Designing a nanobody against a HicA family toxin

The target, a type II toxin-antitoxin system HicA family toxin from Alphaproteobacteria: MPSRVQFLREIRALARARSLFVKVDTKKGKGSHFRVRVGQRVTTIPEKLSPLMTRIIRKQLGLD

The starting binder, a 124-residue nanobody: QVQLQESGGGLVQPGGSLRLSCAASGFPISLYHMSWVRQAPEKGLEWVSTIALFTGETYYKDSVKGRFTVSRDNAKNTLYLQMNSLKPEDAAQYYCARLLYFIPGGTTDGIELRGQGTQVTVSS

In silico complex, binder last:
């Protein structure tokens, strides 16, 4: 399973390939999760990830 | 079959409260951004509130912040909107919606599924 750090690296790479801006906010999220913006789309990334969660998050951010 | 079914609307006086429910079937609501949106007569669809997938972080339109609370019960697969201090301006058909994506600031472009709605009427 990818760590959250590894998944964020993937998100940044996928966004860069699409010329989309990425912003990660570790303080604005609830609890230990991060708030992530890719272009205009926003989601949250929990500390523990599953393969299903990563697929859903990529789709929500338009990076699938 | 995936479905959303809203309930709990009604007629209240200004300052009153209502609790809307949205029963989801065919999918777990925790896997999606879920929103409440509303439509008043002769107006477009207006975003009200969103609860984020997985973590349950909440977002509100400025005019309802402090008065409305969005919540969910994942075991019952149900979304809620507690509406307090209701104003005539809040009168609308309220829909719960499953989002394909979420853009803060009130767009409704990301709605992929919504229910039939439930009517909220605020008489002055």
């Amino acid at each position: 399973m990818p760590s959250r750090v590894q998944f964020l690296r993937e998100i940044r790479a996928l966004a860069r390939a699409r010329s989309l801006f990425v912003k990660v906010d570790t303080k604005k999220g609830k609890g230990s999760h991060f708030r992530v913006r890719v272009g205009q789309r926003v989601t949250t990334i929990p500390e523990k990830l599953s393969p299903l969660m990563t697929r859903i998050i990529r789709k929500q951010l338009g990076l699938d | 079959q995936v479905q959303l079914q809203e309930s709990g609307g009604g007629l209240v006086q200004p300052g009153g409260s209502l609790r809307l429910s949205c029963a989801a079937s065919g999918f777990p609501i925790s896997l999606y951004h879920m929103s409440w949106v509303r439509q008043a007569p002769e107006k477009g669809l207006e975003w009200v509130s969103t609860i984020a997938l997985f973590t349950g972080e909440t977002y509100y339109k400025d005019s309802v912040k402090g008065r409305f609370t969005v919540s969910r019960d994942n075991a019952k697969n149900t979304l809620y909107l507690q509406m307090n201090s209701l104003k005539p301006e809040d009168a609308a058909q309220y829909y719960c919606a499953r989002l394909l994506y979420f853009i803060p600031g009130g767009t409704t472009d990301g709605i992929e599924l919504r229910g039939q709605g439930t009517q909220v009427t605020v008489s002055s």

The site on the target includes a strand from Arg41 to Thr44, neighbouring His33, Arg35, Gln40 and Pro46, and a helical surface from Leu52 to Gln60. The binder meets it with its three variable loops, CDR1, CDR2 and CDR3. Numbering runs sequentially along each chain and follows no antibody scheme.

Every structure and effect described here is a computed prediction, not a measurement. Each mutant is compared with the baseline, the best design so far.

Binder Ile103, in CDR3, rests against target Gln40 and Arg41. Suppose Ile103Gln is introduced: what happens to binding?

Result: It is predicted to weaken greatly. The mutant cannot be placed reliably on the target, so its contacts are unknown. A polar amide may be a poor substitute for hydrocarbon against the carbon stems of those two side chains.

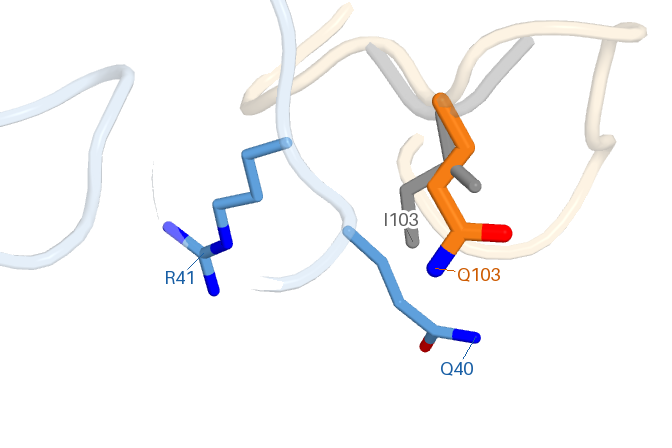
Ile103Gln, overlaid on the baseline pose, with the old side chain gray, the new one orange and target Gln40 and Arg41 blue. Only one of the repeated predictions is pictured each time, with dashes for its possible hydrogen bonds; only those that persist from model to model count as bonds in the text.

Binder Tyr32, in CDR1, only grazes target Gln60. Does Tyr32Leu bind more tightly than the baseline?

Result: No, about as tightly in the prediction. Leucine also grazes Gln60, suggesting that the ring adds little. A new hydrogen bond from binder Tyr59 to target Arg35 brings no evident gain, and tyrosine stays.

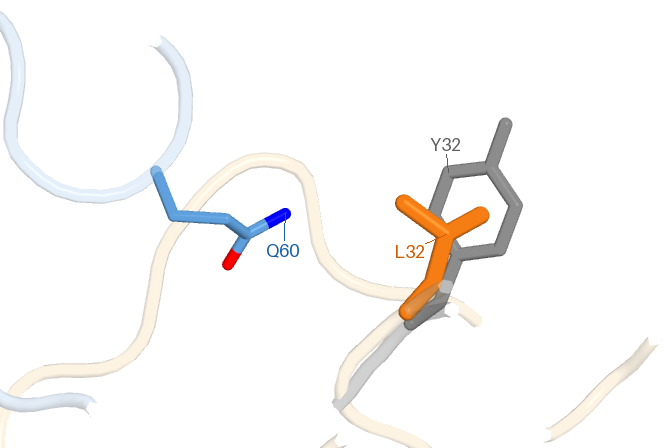
Tyr32Leu beside target Gln60.

Binder Glu57, in CDR2, forms a salt bridge with target Arg35 and touches Thr44. Is binding stronger or weaker with Glu57Leu?

Result: Weaker, as modelled, with no dependable binding geometry. Leucine has no charge to pair with arginine, which probably accounts for the loss.

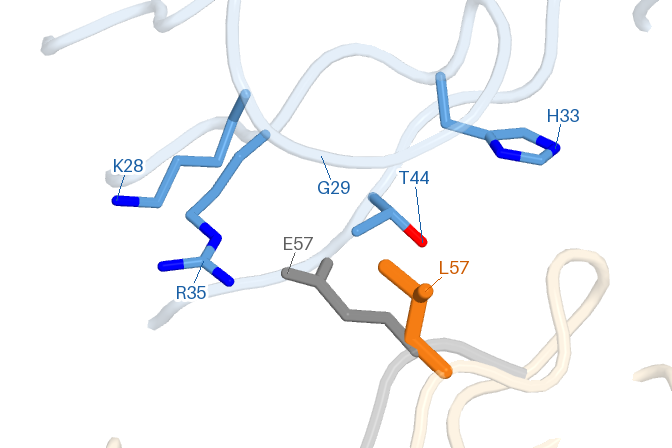
Glu57Leu with target Lys28, His33, Arg35 and Thr44.

Ile103Trp puts a large ring where the binder's isoleucine meets target Gln40 and Arg41. How would you characterise its effect?

Result: Very unfavourable: predicted binding suffers badly, and the mutant's placement is uncertain. Hydrophobicity alone seems insufficient here, and tryptophan may be too bulky.

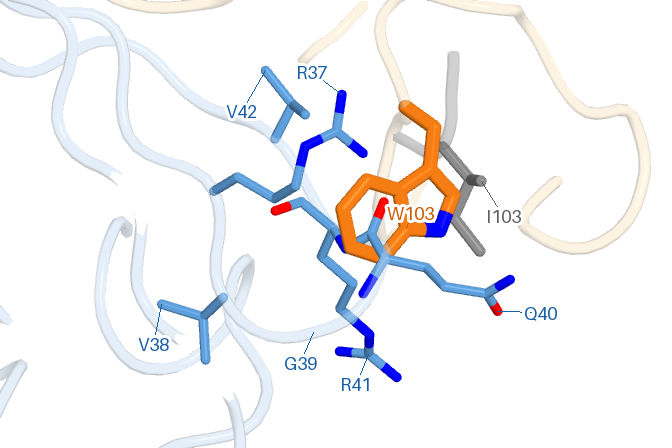
Ile103Trp, overlaid on the baseline pose, beside target Arg37 through Val42.

Binder Thr55, in CDR2, touches target His33 and Pro46 and hydrogen-bonds to Thr44. Is Thr55Ser a neutral change?

Result: No, it is predicted to be beneficial, and it joins the baseline. Serine lies against target His33 and Thr44. Binder Leu53 gains a backbone hydrogen bond to target Thr44 and binder Leu100 reaches target Lys59, though some other contacts go. Shedding a methyl group may let the loop settle better against the strand.

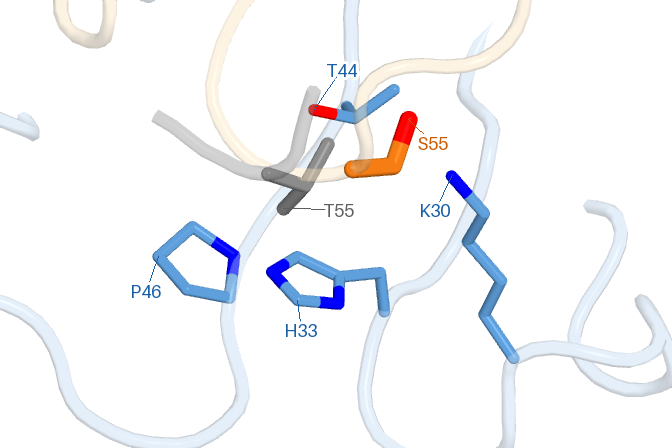
Thr55Ser with target Lys30, His33, Thr44 and Pro46.

Binder Phe54 now nestles among target Pro46, Met53 and Ile57. If Phe54Trp is introduced, what happens to binding?

Result: It is expected to weaken sharply. No trustworthy arrangement of the complex emerges. This hydrophobic patch plausibly has room for a single ring but not a fused pair.

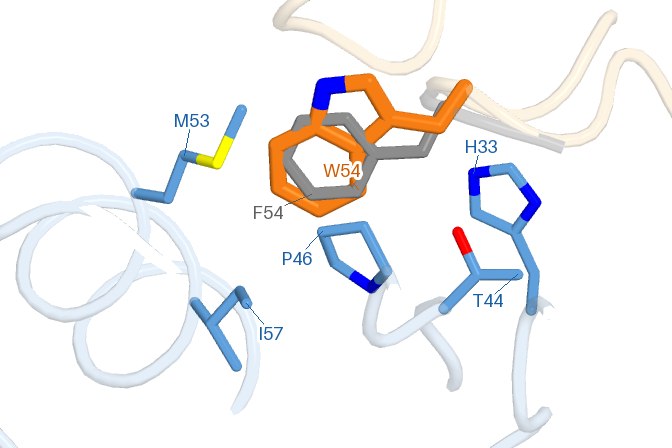
Phe54Trp with target Pro46, Met53 and Ile57.

Ile103Ala trims the binder side chain lying against target Gln40 and Arg41. Does this mutant bind more tightly than the baseline?

Result: No, far less tightly by prediction. Alanine still touches Gln40 but loses Arg41, and a backbone hydrogen bond gained between binder Leu100 and target Gln60 does not compensate. Taken with glutamine and tryptophan, this suggests a need for a nonpolar side chain of medium size.

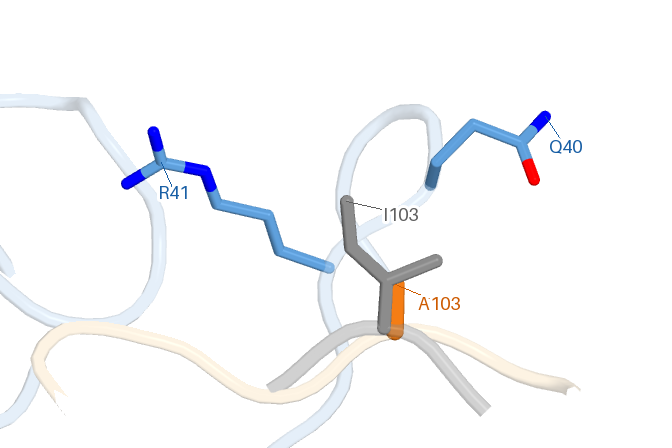
Ile103Ala beside target Gln40 and Arg41.

Binder Ala52, in CDR2, scarcely reaches target Thr44. Which word fits binding with Ala52Leu: stronger or weaker?

Result: Stronger, as computed, and the change is carried forward. Leucine packs against Thr44, perhaps filling space that alanine leaves empty. Binder His33 and Leu53 also gain contact with target Gln60, while Leu53 leaves target Thr43.

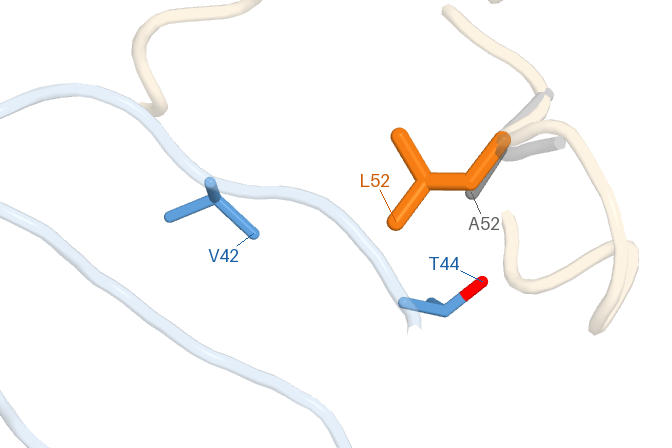
Ala52Leu near target Val42 and Thr44.

Binder Tyr101, in CDR3, leans on target Arg41. What is the effect of Tyr101Val?

Result: Strongly unfavourable for predicted binding. Valine still touches Arg41, but a hydrogen bond between binder His33 and target Gln60 disappears. An aromatic face can interact favourably with arginine's charged group, and that may be what valine lacks.

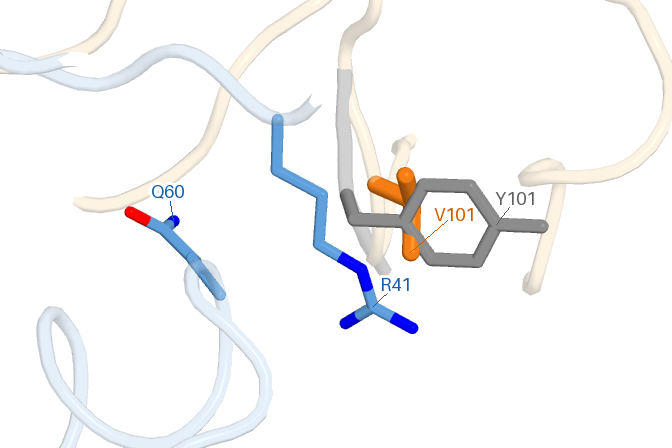
Tyr101Val with target Arg41 and Gln60.

Binder Leu53 touches target Gln60, and its backbone hydrogen-bonds to target Thr44. Is Leu53Ala neutral for binding?

Result: No, it brings a large predicted benefit and enters the baseline. The backbone bond survives. In CDR1, binder Leu31 gains contact with target Met53 and a backbone hydrogen bond to Gln60, while binder Tyr32 meets target Ile56. The smaller side chain may let CDR1 approach the helix, outweighing the loss of binder His33's bond to Gln60 and binder Leu52's close contact with Thr44.

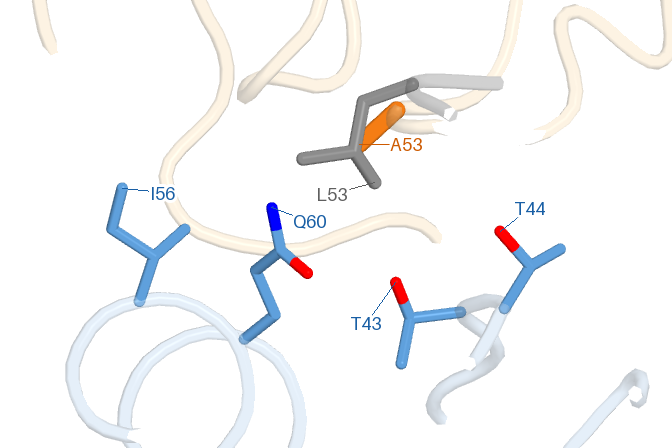
Leu53Ala with target Thr43, Thr44, Ile56 and Gln60.

Binder Tyr32 now sits against target Ile56. Suppose Tyr32Phe removes its hydroxyl: what happens to binding?

Result: Little change is predicted, and the baseline stands. Phenylalanine keeps the Ile56 contact, so the hydroxyl appears dispensable.

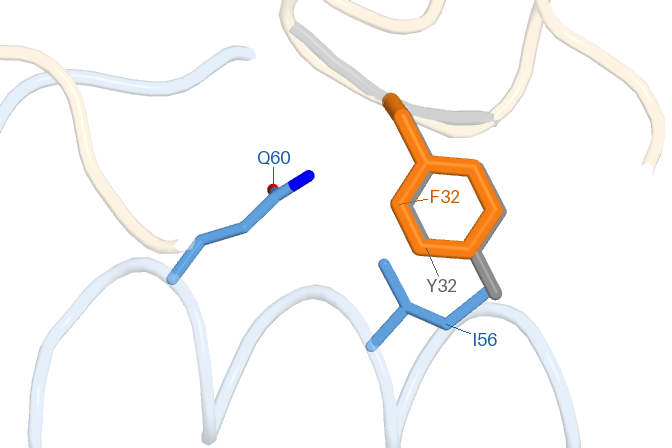
Tyr32Phe beside target Ile56 and Gln60.

Binder Leu100, in CDR3, lies along target Lys59. Does Leu100Ile bind more tightly than the baseline?

Result: No, modelled binding is about equal, so leucine stays. Isoleucine also meets Lys59, whose flexible chain probably accommodates either shape.

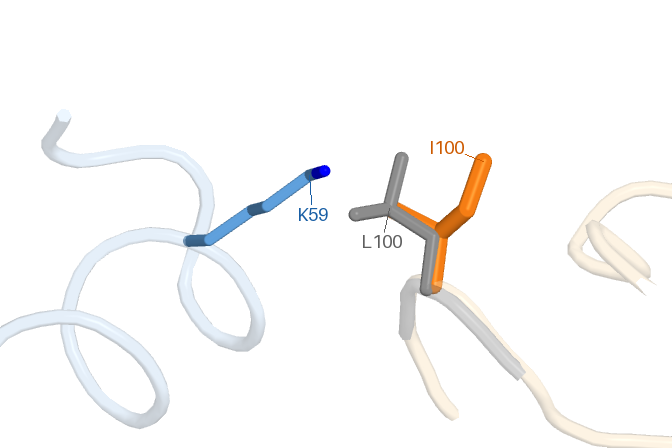
Leu100Ile beside target Lys59.

Binder Leu31 contacts Leu52, Met53 and Ile56 of the target helix, with a backbone hydrogen bond to Gln60. Is binding stronger or weaker with Leu31Asp?

Result: Weaker, in the prediction. Aspartate keeps the backbone bond but loses the hydrophobic contacts. A short, charged side chain is presumably ill suited to this oily surface.

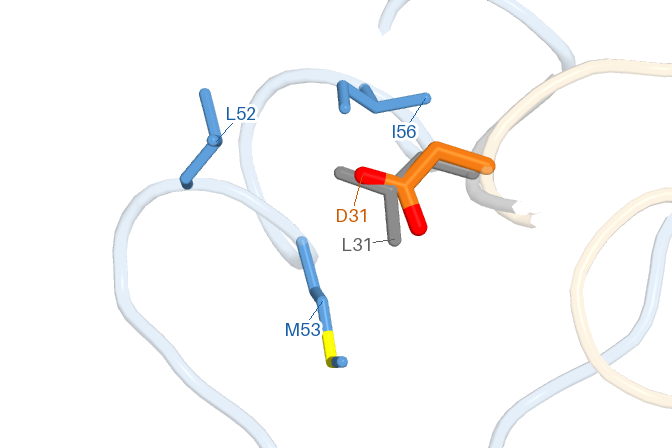
Leu31Asp with target Leu52, Met53 and Ile56.

Tyr32Met replaces the binder ring touching target Ile56 with a flexible chain. How would you describe its effect?

Result: Neutral: computed binding is essentially unaltered, and the change is not kept. Methionine only brushes Ile56 and Gln60, and binder Leu31 loses target Met53. Close packing at position 32 seems to matter little.

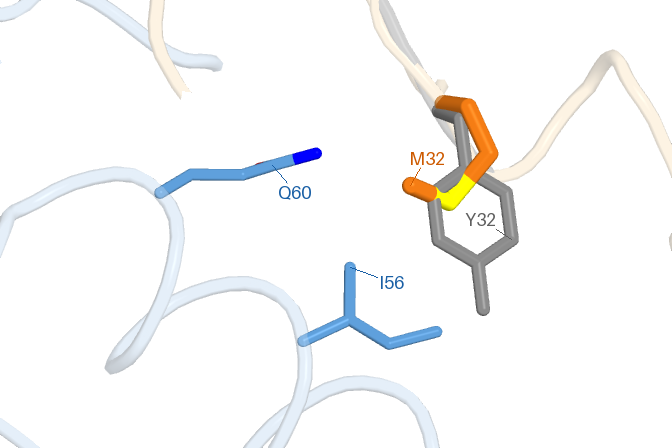
Tyr32Met near target Ile56 and Gln60.

Binder His33, in CDR1, hydrogen-bonds to the backbone of target Val42 and touches Thr43 and Gln60. How does His33Tyr compare with the baseline in affinity?

Result: Its predicted affinity falls far short. Tyrosine retains these interactions and even adds a hydrogen bond to Thr43, so the contacts do not explain the loss.

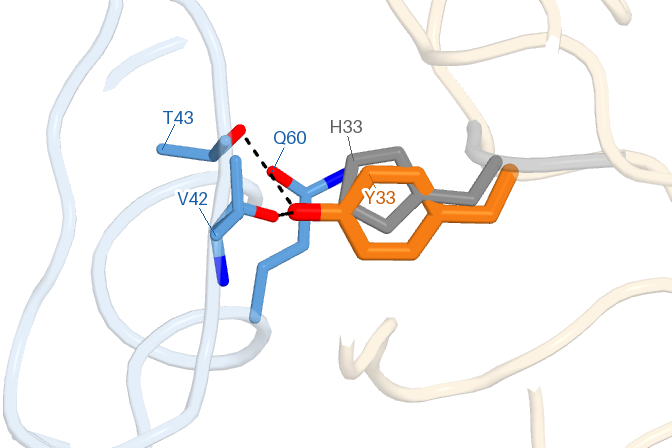
His33Tyr with target Val42, Thr43 and Gln60.

Binder Gly105, in CDR3, makes no consistent contact with the target. Is Gly105Ser a neutral change?

Result: Yes, neutral as modelled, and glycine remains. Serine finds no lasting partner on the target either, which is probably why it is tolerated.

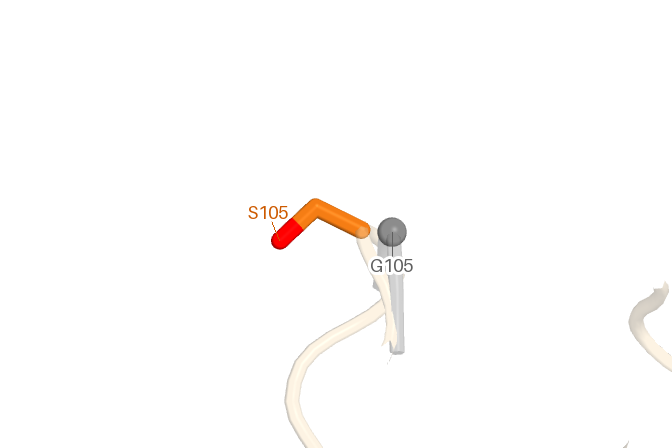
Gly105Ser, with no target residue near enough to show.

Binder Ser55 touches target His33 and Thr44, with a backbone hydrogen bond to the latter. If Ser55Thr restores the starting residue, what happens to binding?

Result: It is expected to weaken. Threonine touches the same residues and also hydrogen-bonds to Thr44, so the contacts offer no clear reason. The preference for serine nevertheless holds both before and after the changes at binder positions 52 and 53.

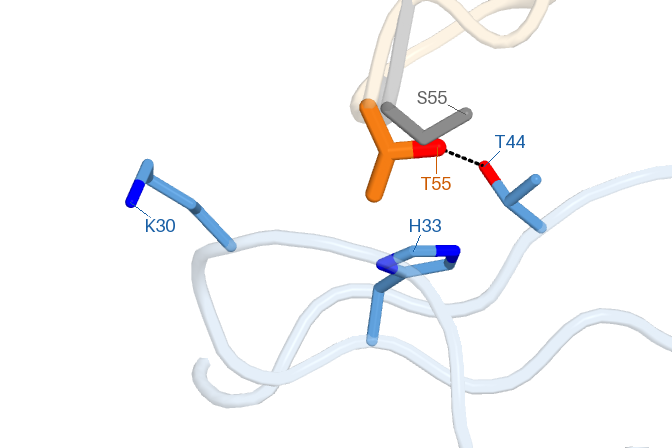
Ser55Thr with target Lys30, His33 and Thr44.

Binder Leu52 now only skims target Val42 and Thr44. Does Leu52His bind more tightly than the baseline?

Result: No, it is predicted to bind much less tightly. Histidine skims the same residues, and binder Tyr59 gains a hydrogen bond to target Arg35, neither of which explains the drop. A rigid, polar ring may disturb the loop itself.

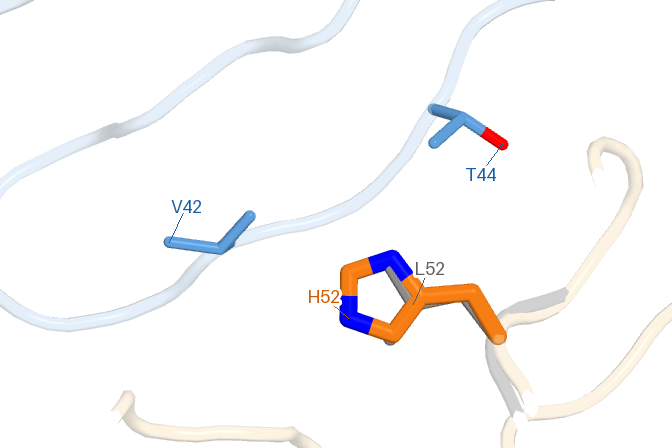
Leu52His near target Val42 and Thr44.

The best design overall is Ala52Leu + Leu53Ala + Thr55Ser, predicted to bind far better than the start, with a confidently modelled interface.

Its sequence: QVQLQESGGGLVQPGGSLRLSCAASGFPISLYHMSWVRQAPEKGLEWVSTILAFSGETYYKDSVKGRFTVSRDNAKNTLYLQMNSLKPEDAAQYYCARLLYFIPGGTTDGIELRGQGTQVTVSS

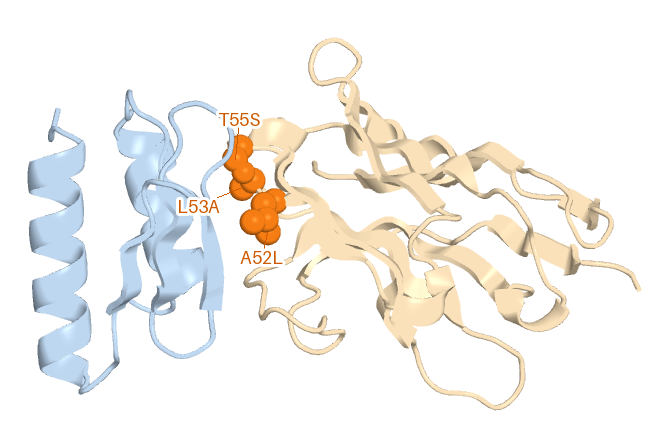
The final complex, with the target pale blue, the binder pale orange and the side chains from Ala52Leu + Leu53Ala + Thr55Ser as orange spheres.

The predictions favour a binder that holds the target's strand and helix together. Along the strand, binder His33 and the backbone of Phe102 hydrogen-bond to target Val42, while the backbones of binder Ala53 and Ser55 bond to target Thr44. Target Arg41 is best served by aromatic Tyr101 and medium-sized, nonpolar Ile103 on the binder, and target Arg35 by acidic Glu57. Binder Leu31 and Phe54 cover the hydrophobic side of the helix. CDR2 does best with leucine at 52 and small residues at 53 and 55.

Binder positions 32, 100 and 105 tolerate the changes tried. The predictions argue against larger rings at 33 and 54, histidine at 52, aspartate at 31, losing the charge at 57 or the ring at 101, and polar, tiny or bulky residues at 103.